Q: A tyrosine projects from a helix at the heart of this site, on a PadR family transcriptional regulator from Hyphomicrobiales.

The target sequence is: MSDTLKQTEQVVMLAILRKQPDAYGVSIYEELEKRLNKAVPMATIYATLETLEKKGFVKSKQGQATAERGGRAKMFFEITGKGQMALNASLSALDRLREGTKLAGAMA

The starting minibinder is: HNYYAGYPYRFLWRLFRITLRVLREILGLPPESVSEALLRLVEQYMQEIVRAGFLSDDDDELEAAVREAIAANQ

The two are predicted to dock like this:
Amino acid sequence: MSDTLKQTEQVVMLAILRKQPDAYGVSIYEELEKRLNKAVPMATIYATLETLEKKGFVKSKQGQATAERGGRAKMFFEITGKGQMALNASLSALDRLREGTKLAGAMA
Amino acid sequence: HNYYAGYPYRFLWRLFRITLRVLREILGLPPESVSEALLRLVEQYMQEIVRAGFLSDDDDELEAAVREAIAANQ
């Protein structure tokens, strides 16, 4: 139970993986809105990122400023090795629960 | 309706952390507390600051703006 990622944690971590090396607050927000067809509040994303960093599942690093992004350095997020293991464990557990149901084999 | 587009990333992160801290303080909540209701309030005030066009590199100015927005809604 304590090793299982919450749904919001799973979706934020997946958005980070899809956006690396350019995963920051707004790019995560936009990726989630695109993929989920609904907006996840920015405050929810930031609170989730803070929790994931405290758990050691993501790490942040300051990127270089670019003129294309308003000239200010961005804080980027990366999934850690510990985070990858936790995410895989959670997704694998769901796959095992789905096996043999009408939902098994559904494609994205 | 991405209200945050065009804002510097570091500003939005500072805005989030300051708004969350101030709301916890005003509501008498523990410093590590989080809830859906709290995060909805944080989102509300973050949007008010962003919609007003506020931008500052000074944390004291940002905190004052956040406290003013919260006080105006009480």
């Amino acid at each position: 139970m304590s090793d299982t990622l919450k749904q919001t944690e799973q979706v934020v971590m997946l958005a980070i993986l899809r956006k690396q090396p350019d995963a920051y607050g707004v790019s995560i927000y936009e990726e989630l809105e695109k993929r989920l067809n609904k907006a996840v509040p920015m405050a929810t994303i930031y609170a989730t990122l803070e929790t994931l960093e405290k758990k050691g599942f993501v790490k942040s690093k300051q990127g270089q400023a670019t003129a294309e992004r308003g000239g200010r350095a961005k804080m980027f997020f990366e999934i850690t090795g510990k985070g990858q293991m936790a995410l895989n464990a959670s997704l694998s557990a769901l796959d095992r629960l789905r096996e043999g149901t009408k939902l098994a084999g559904a494609m994205a | 309706h991405n209200y945050y587009a065009g804002y510097p990333y570091r500003f939005l992160w500072r805005l989030f952390r300051i708004t969350l801290r101030v709301l916890r303080e005003i509501l008498g909540l523990p410093p590590e507390s989080v809830s859906e209701a709290l995060l909805r309030l944080v989102e509300q005030y973050m949007q008010e600051i962003v919609r007003a066009g506020f931008l500052s590199d000074d944390d004291d100015e940002l905190e004052a703006a956040v406290r003013e927005a919260i006080a105006a809604n009480q």

How do they meet?

A: That tyrosine, target Y46, touches binder L12, W13, F16 and M46. Binder E43 hydrogen-bonds to the target backbone at M42 and A43, while binder R17 pairs with target E50. All structures and binding outcomes here are computed, and none is measured.

Q: With the start as the working design, what does L to F at position 12 do?

A: L12 rests against target Y46. Predicted binding is much weaker, and the mutant has no reliable pose. The ring may be too bulky here.

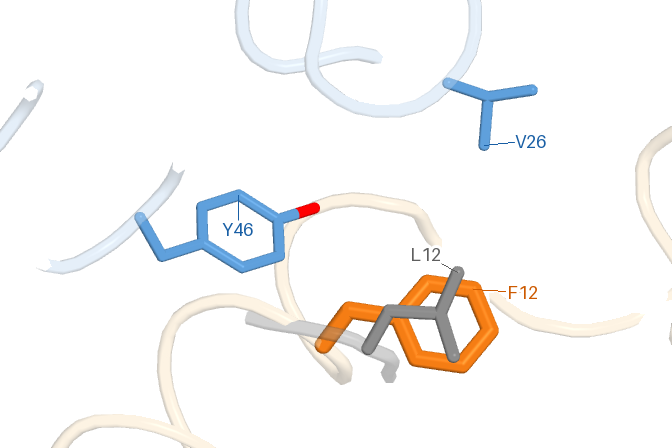
L to F at position 12 beside target V26 and Y46, with the old side chain gray, the new orange and target residues blue. Only one of the repeated predictions is pictured each time, with dashes for its possible hydrogen bonds; the discussion ignores those that don't recur across predictions.

Q: And Y to M at position 9?

A: Y9, in the first helix, touches target Y24, K74 and M75, hydrogen-bonding to the M75 backbone. The mutation is expected to enhance affinity and joins the working design. Methionine loses the bond but adds target F76, perhaps because a flexible chain fits more easily.

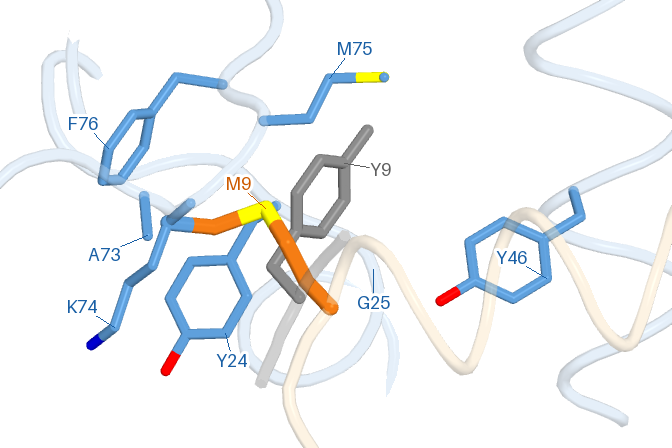
Y to M at position 9, with target Y24, M75 and F76.

Q: What about W to I at 13, L to H at 20 and E to I at 43?

A: W13 touches target Y46, E50 and M75, L20 has no stable partner, and E43 bonds to the target backbone. This is a far poorer predicted binder, with no dependable pose. Losing the large ring or the carboxylate could explain it.

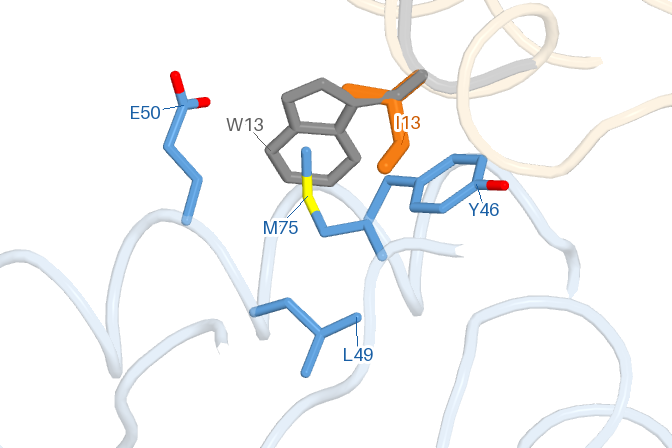
W to I at position 13, overlaid on the earlier pose near target Y46 and E50.

Q: L to I at position 12?

A: Leucine meets target Y46, and the swap is expected to reduce affinity sharply. Isoleucine still reaches Y46, but binder M46 loses that contact and binder W13 loses target E50. Branching nearer the backbone may disturb neighboring packing.

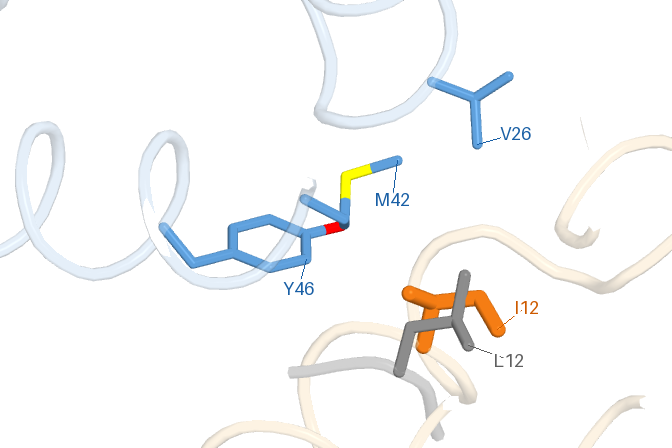
L to I at position 12, with target M42 and Y46.

Q: How about M to E at 9, L to Y at 12, F to I at 16 and E to R at 32?

A: M9 lies against target Y24 and K74 through F76, L12 against Y46, and F16 against A43, Y46 and A47. E32 has no lasting contact. Predicted binding is far weaker, without a credible pose, possibly from disrupted packing around target Y46.

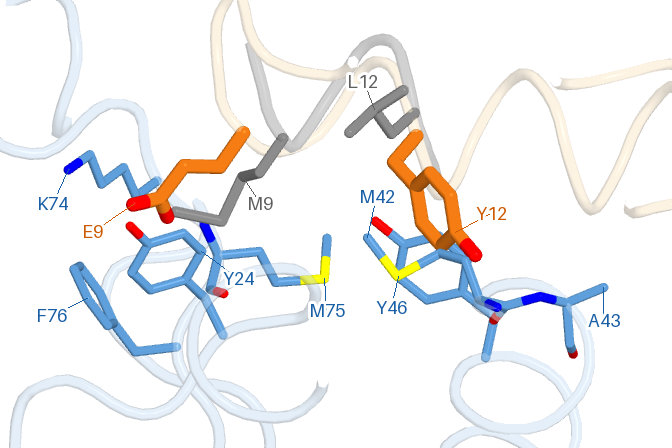
M to E at 9 and L to Y at 12, overlaid on the earlier pose near target Y24 and Y46.

Q: M to W at position 9?

A: Methionine touches target Y24 and K74 through F76. The mutant is a poorer predicted binder. Tryptophan bonds to the target's A73 backbone but leaves Y24 and F76, suggesting that its ring cannot sit where methionine does.

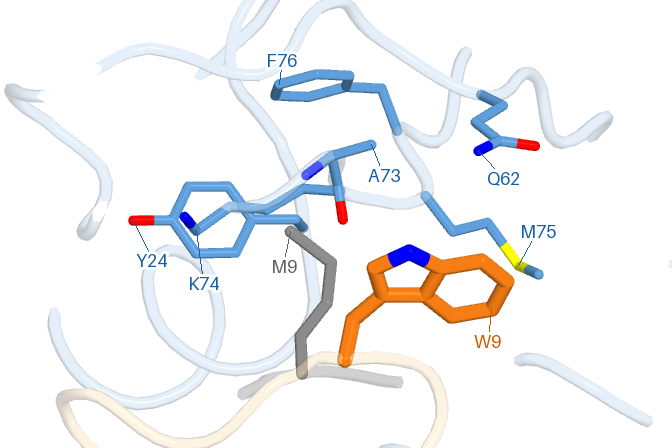
M to W at position 9, with target Y24, A73 and F76.

Q: N to V at position 2?

A: This loop asparagine touches target Y29 and hydrogen-bonds to E30. Predicted binding is weaker. Valine holds neither contact, probably because its side chain cannot hydrogen-bond.

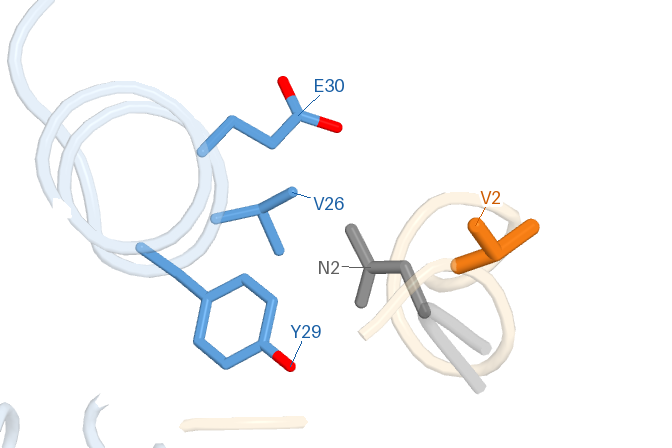
N to V at position 2, with target Y29 and E30.

Q: What of N to I at 2, Y to I at 4, L to M at 12 and E to D at 32?

A: N2 meets target Y29 and E30, Y4 meets target M42, L12 meets target Y46, and E32 is unengaged. Expected affinity drops steeply, and no clear pose emerges. Both the loop and helix contacts may suffer.

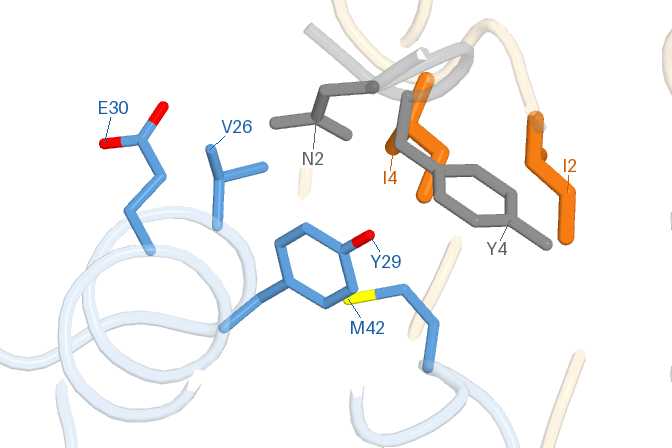
Y to I at 4 and N to I at 2, with target Y29, E30 and M42.

Q: And H to W at 1, M to I at 9, L to R at 12 and F to I at 16?

A: H1 lacks a regular partner, M9 touches the patch around target M75, and L12 and F16 share target Y46. The result is a much poorer predicted binder that cannot be reliably placed. Arginine's charge amid nonpolar packing is one possible cause.

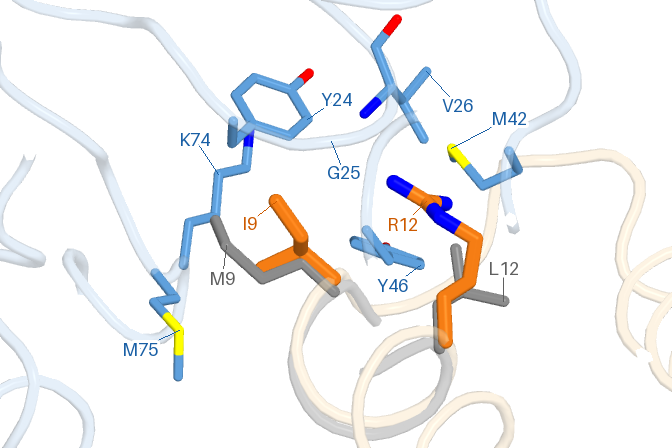
M to I at 9 and L to R at 12, overlaid on the earlier pose near target Y24 and Y46.

Q: Y to P at position 3?

A: Y3, in the opening loop, makes no consistent contact. Predicted binding is stronger, so proline enters the working design. Both P3 and binder Y4 now lean on target Y29, perhaps because proline restrains the loop in a suitable shape.

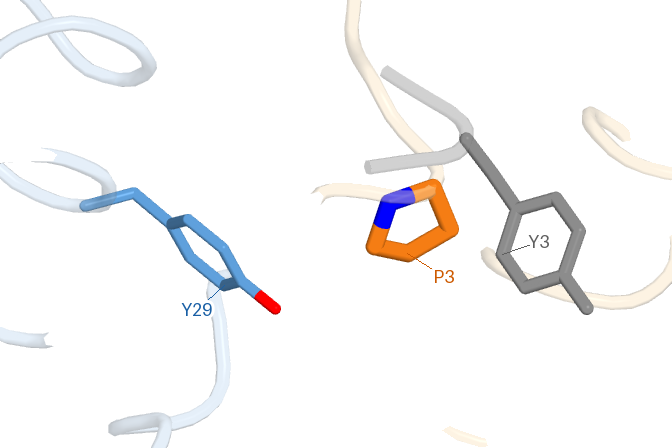
Y to P at position 3, with target Y29.

Q: How about L to M at 12, W to H at 13, F to W at 16 and E to K at 43?

A: The first three surround target Y46, while E43 bonds to the target backbone. These mutations are expected to reduce affinity greatly, and the pose is uncertain. Lysine cannot accept glutamate's hydrogen bonds, though altered packing could matter as much.

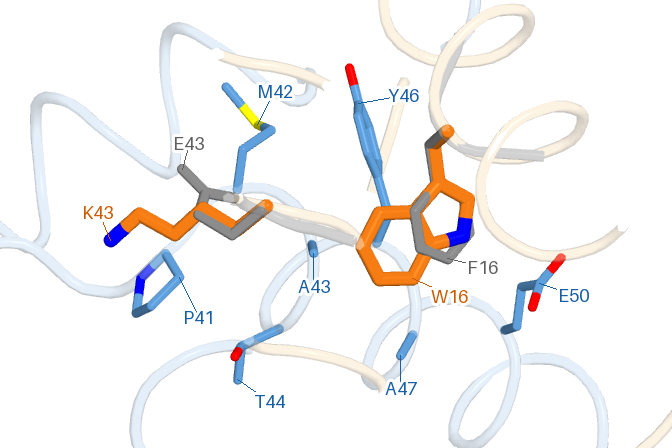
F to W at 16 and E to K at 43, overlaid on the earlier pose near target M42, A43 and Y46.

Q: M to P at 9, R to G at 10 and R to T at 14?

A: M9 now touches target Y24, R69, M75 and F76. R10 sits near the similarly charged target R72, and R14 has no firm contact. This better predicted binder becomes the working design. P9 meets target Y24 and K74, G10 grazes R72 through K74, and binder T14, S56 and D59 engage R72. Binder W13 gains target F77. Reduced repulsion may help, but no mutation is isolated.

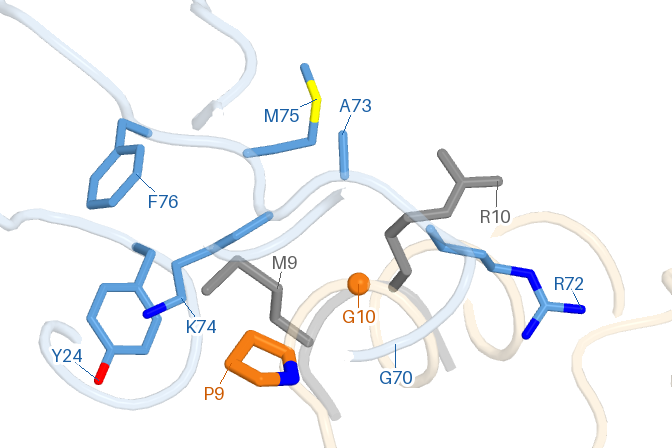
M to P at 9 and R to G at 10, with target Y24, R72 and K74.

Q: What about N to I at 2, G to I at 10, M to F at 46 and D to Q at 58?

A: N2 bonds to target E30, G10 and D58 skim target R72, and M46 touches target M42, A43 and Y46. Predicted binding is much weaker, with no settled pose. A lost hydrogen bond or crowding could be responsible.

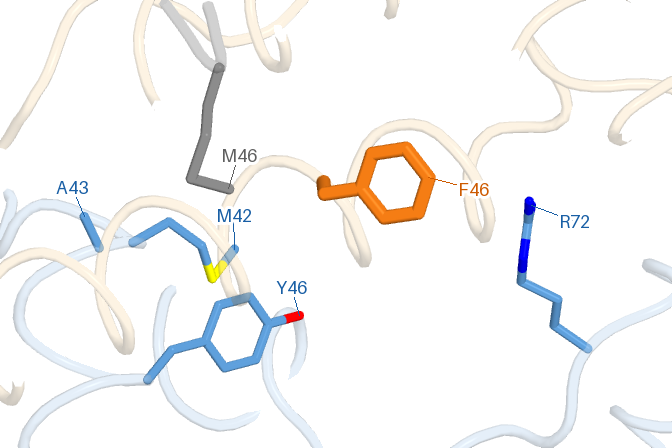
M to F at position 46, overlaid on the earlier pose near target M42, A43 and Y46.

Q: T to R at 14, P to E at 31 and L to D at 55?

A: Only T14 has a regular partner, target R72. The set is expected to reduce affinity. None of the new residues holds the target, and binder W13, E32 and S56 lose target F77, K54 and R72 respectively, suggesting a partly indirect effect.

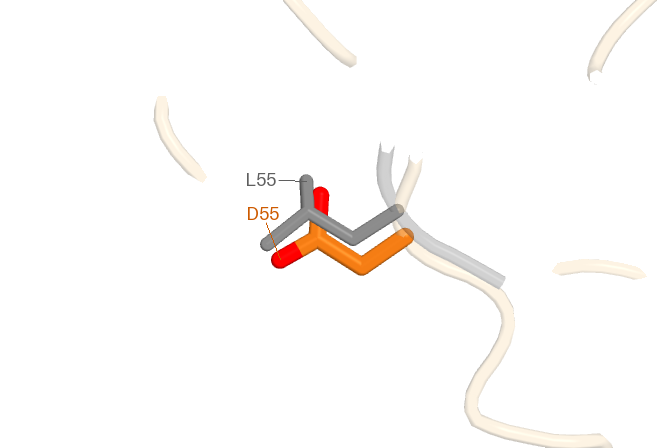
L to D at position 55, with no target residue close enough to draw.

Q: And L to Y at 12, L to V at 39 and D to W at 59?

A: L12 touches target Y46, L39 touches target A47, and D59 forms a salt bridge with target R72. The mutant is a far poorer predicted binder, lacking a trustworthy pose. A ring at 12 is again suspect, as is removing the charge.

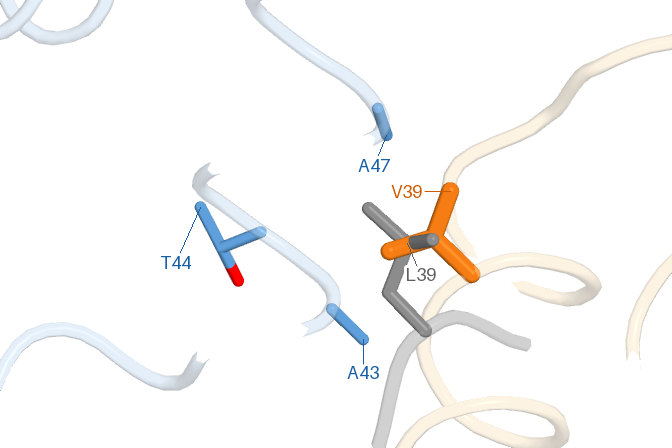
L to V at position 39, with target A43, T44 and A47.

Q: P to Y at 3, L to M at 39 and D to E at 59?

A: These contact target Y29, A47 and R72 respectively. Predicted binding is weaker. M39 keeps its partner, but Y3 and E59 do not, and binder T14 also leaves R72. Given proline's earlier benefit, its removal probably contributes.

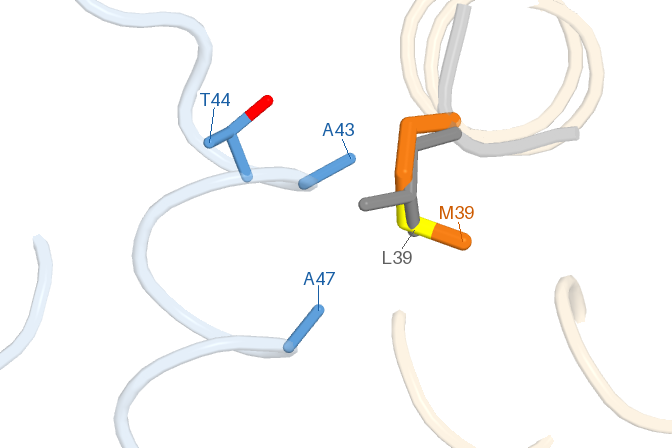
L to M at position 39, with target A43, T44 and A47.

Q: What of P to E at 9, G to R at 10, T to R at 14 and S to T at 56?

A: P9 touches target Y24 and K74, while the others meet target R72, G10 only faintly. The combination is expected to enhance affinity and becomes the working design. E9 keeps target Y24 and hydrogen-bonds to Y46 and the G25 backbone. Binder W13 trades target M75 for L49, and binder Y4 and L39 gain target Y29 and A43 respectively. These gains plausibly outweigh the lost R72 contacts.

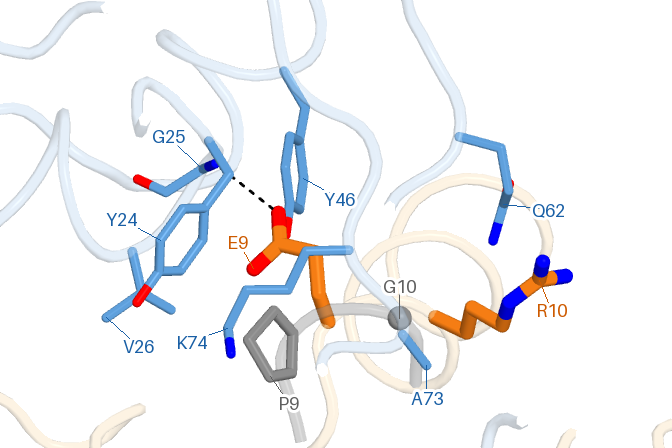
P to E at 9 and G to R at 10, with target Y24, G25 and Y46.

Q: E to Y at position 9?

A: Glutamate touches target Y24 and bonds to G25 and Y46. With tyrosine, predicted binding is far weaker. Y9 reaches only target M75, and binder W13 loses target L49 and F77. This single mutation suggests that glutamate's hydrogen bonds matter.

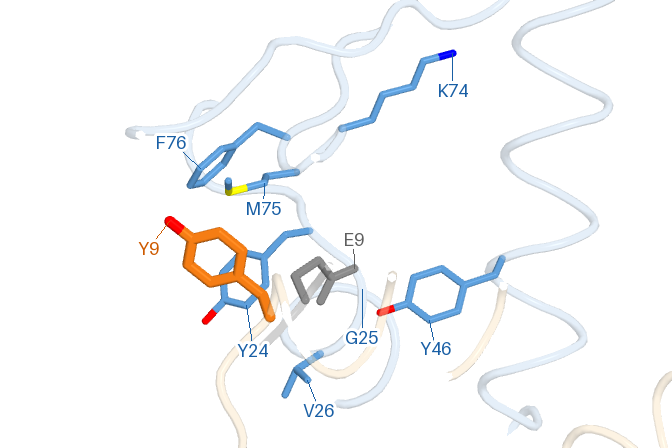
E to Y at position 9, with target G25, Y46 and M75.

Q: Where does that leave the working design?

A: It is the best overall and a far better predicted binder than the start. It carries Y to P at 3, Y to E at 9 and S to T at 56.

Its sequence is: HNPYAGYPERFLWRLFRITLRVLREILGLPPESVSEALLRLVEQYMQEIVRAGFLTDDDDELEAAVREAIAANQ

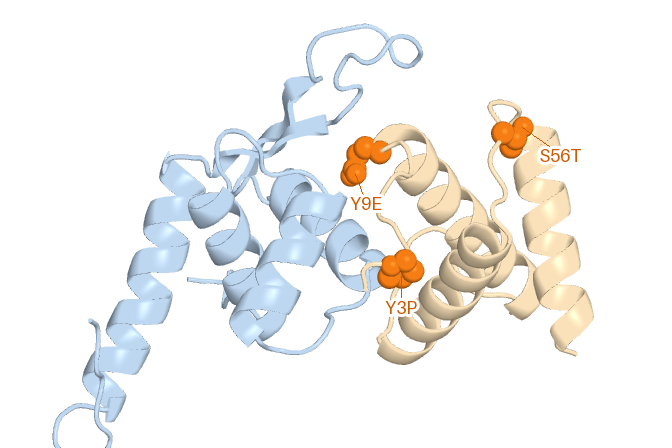
The final complex, with the target pale blue, the binder pale orange and side chains differing from the start as orange spheres.

Q: What does this target want from a binder?

A: The predictions favor nonpolar packing around target Y46 and A43, supplied by binder L12, W13, F16, L39, V42 and M46. Around that core, they favor glutamate at 9 and asparagine at 2 for hydrogen bonding, and proline at 3 against target Y29. Binder E43's backbone bonds and R17's salt bridge persist, though neither is tested alone. Contact with target R72 appears dispensable. The predictions argue against large aromatic rings at 9, valine at 2, and replacing leucine at 12, even with isoleucine.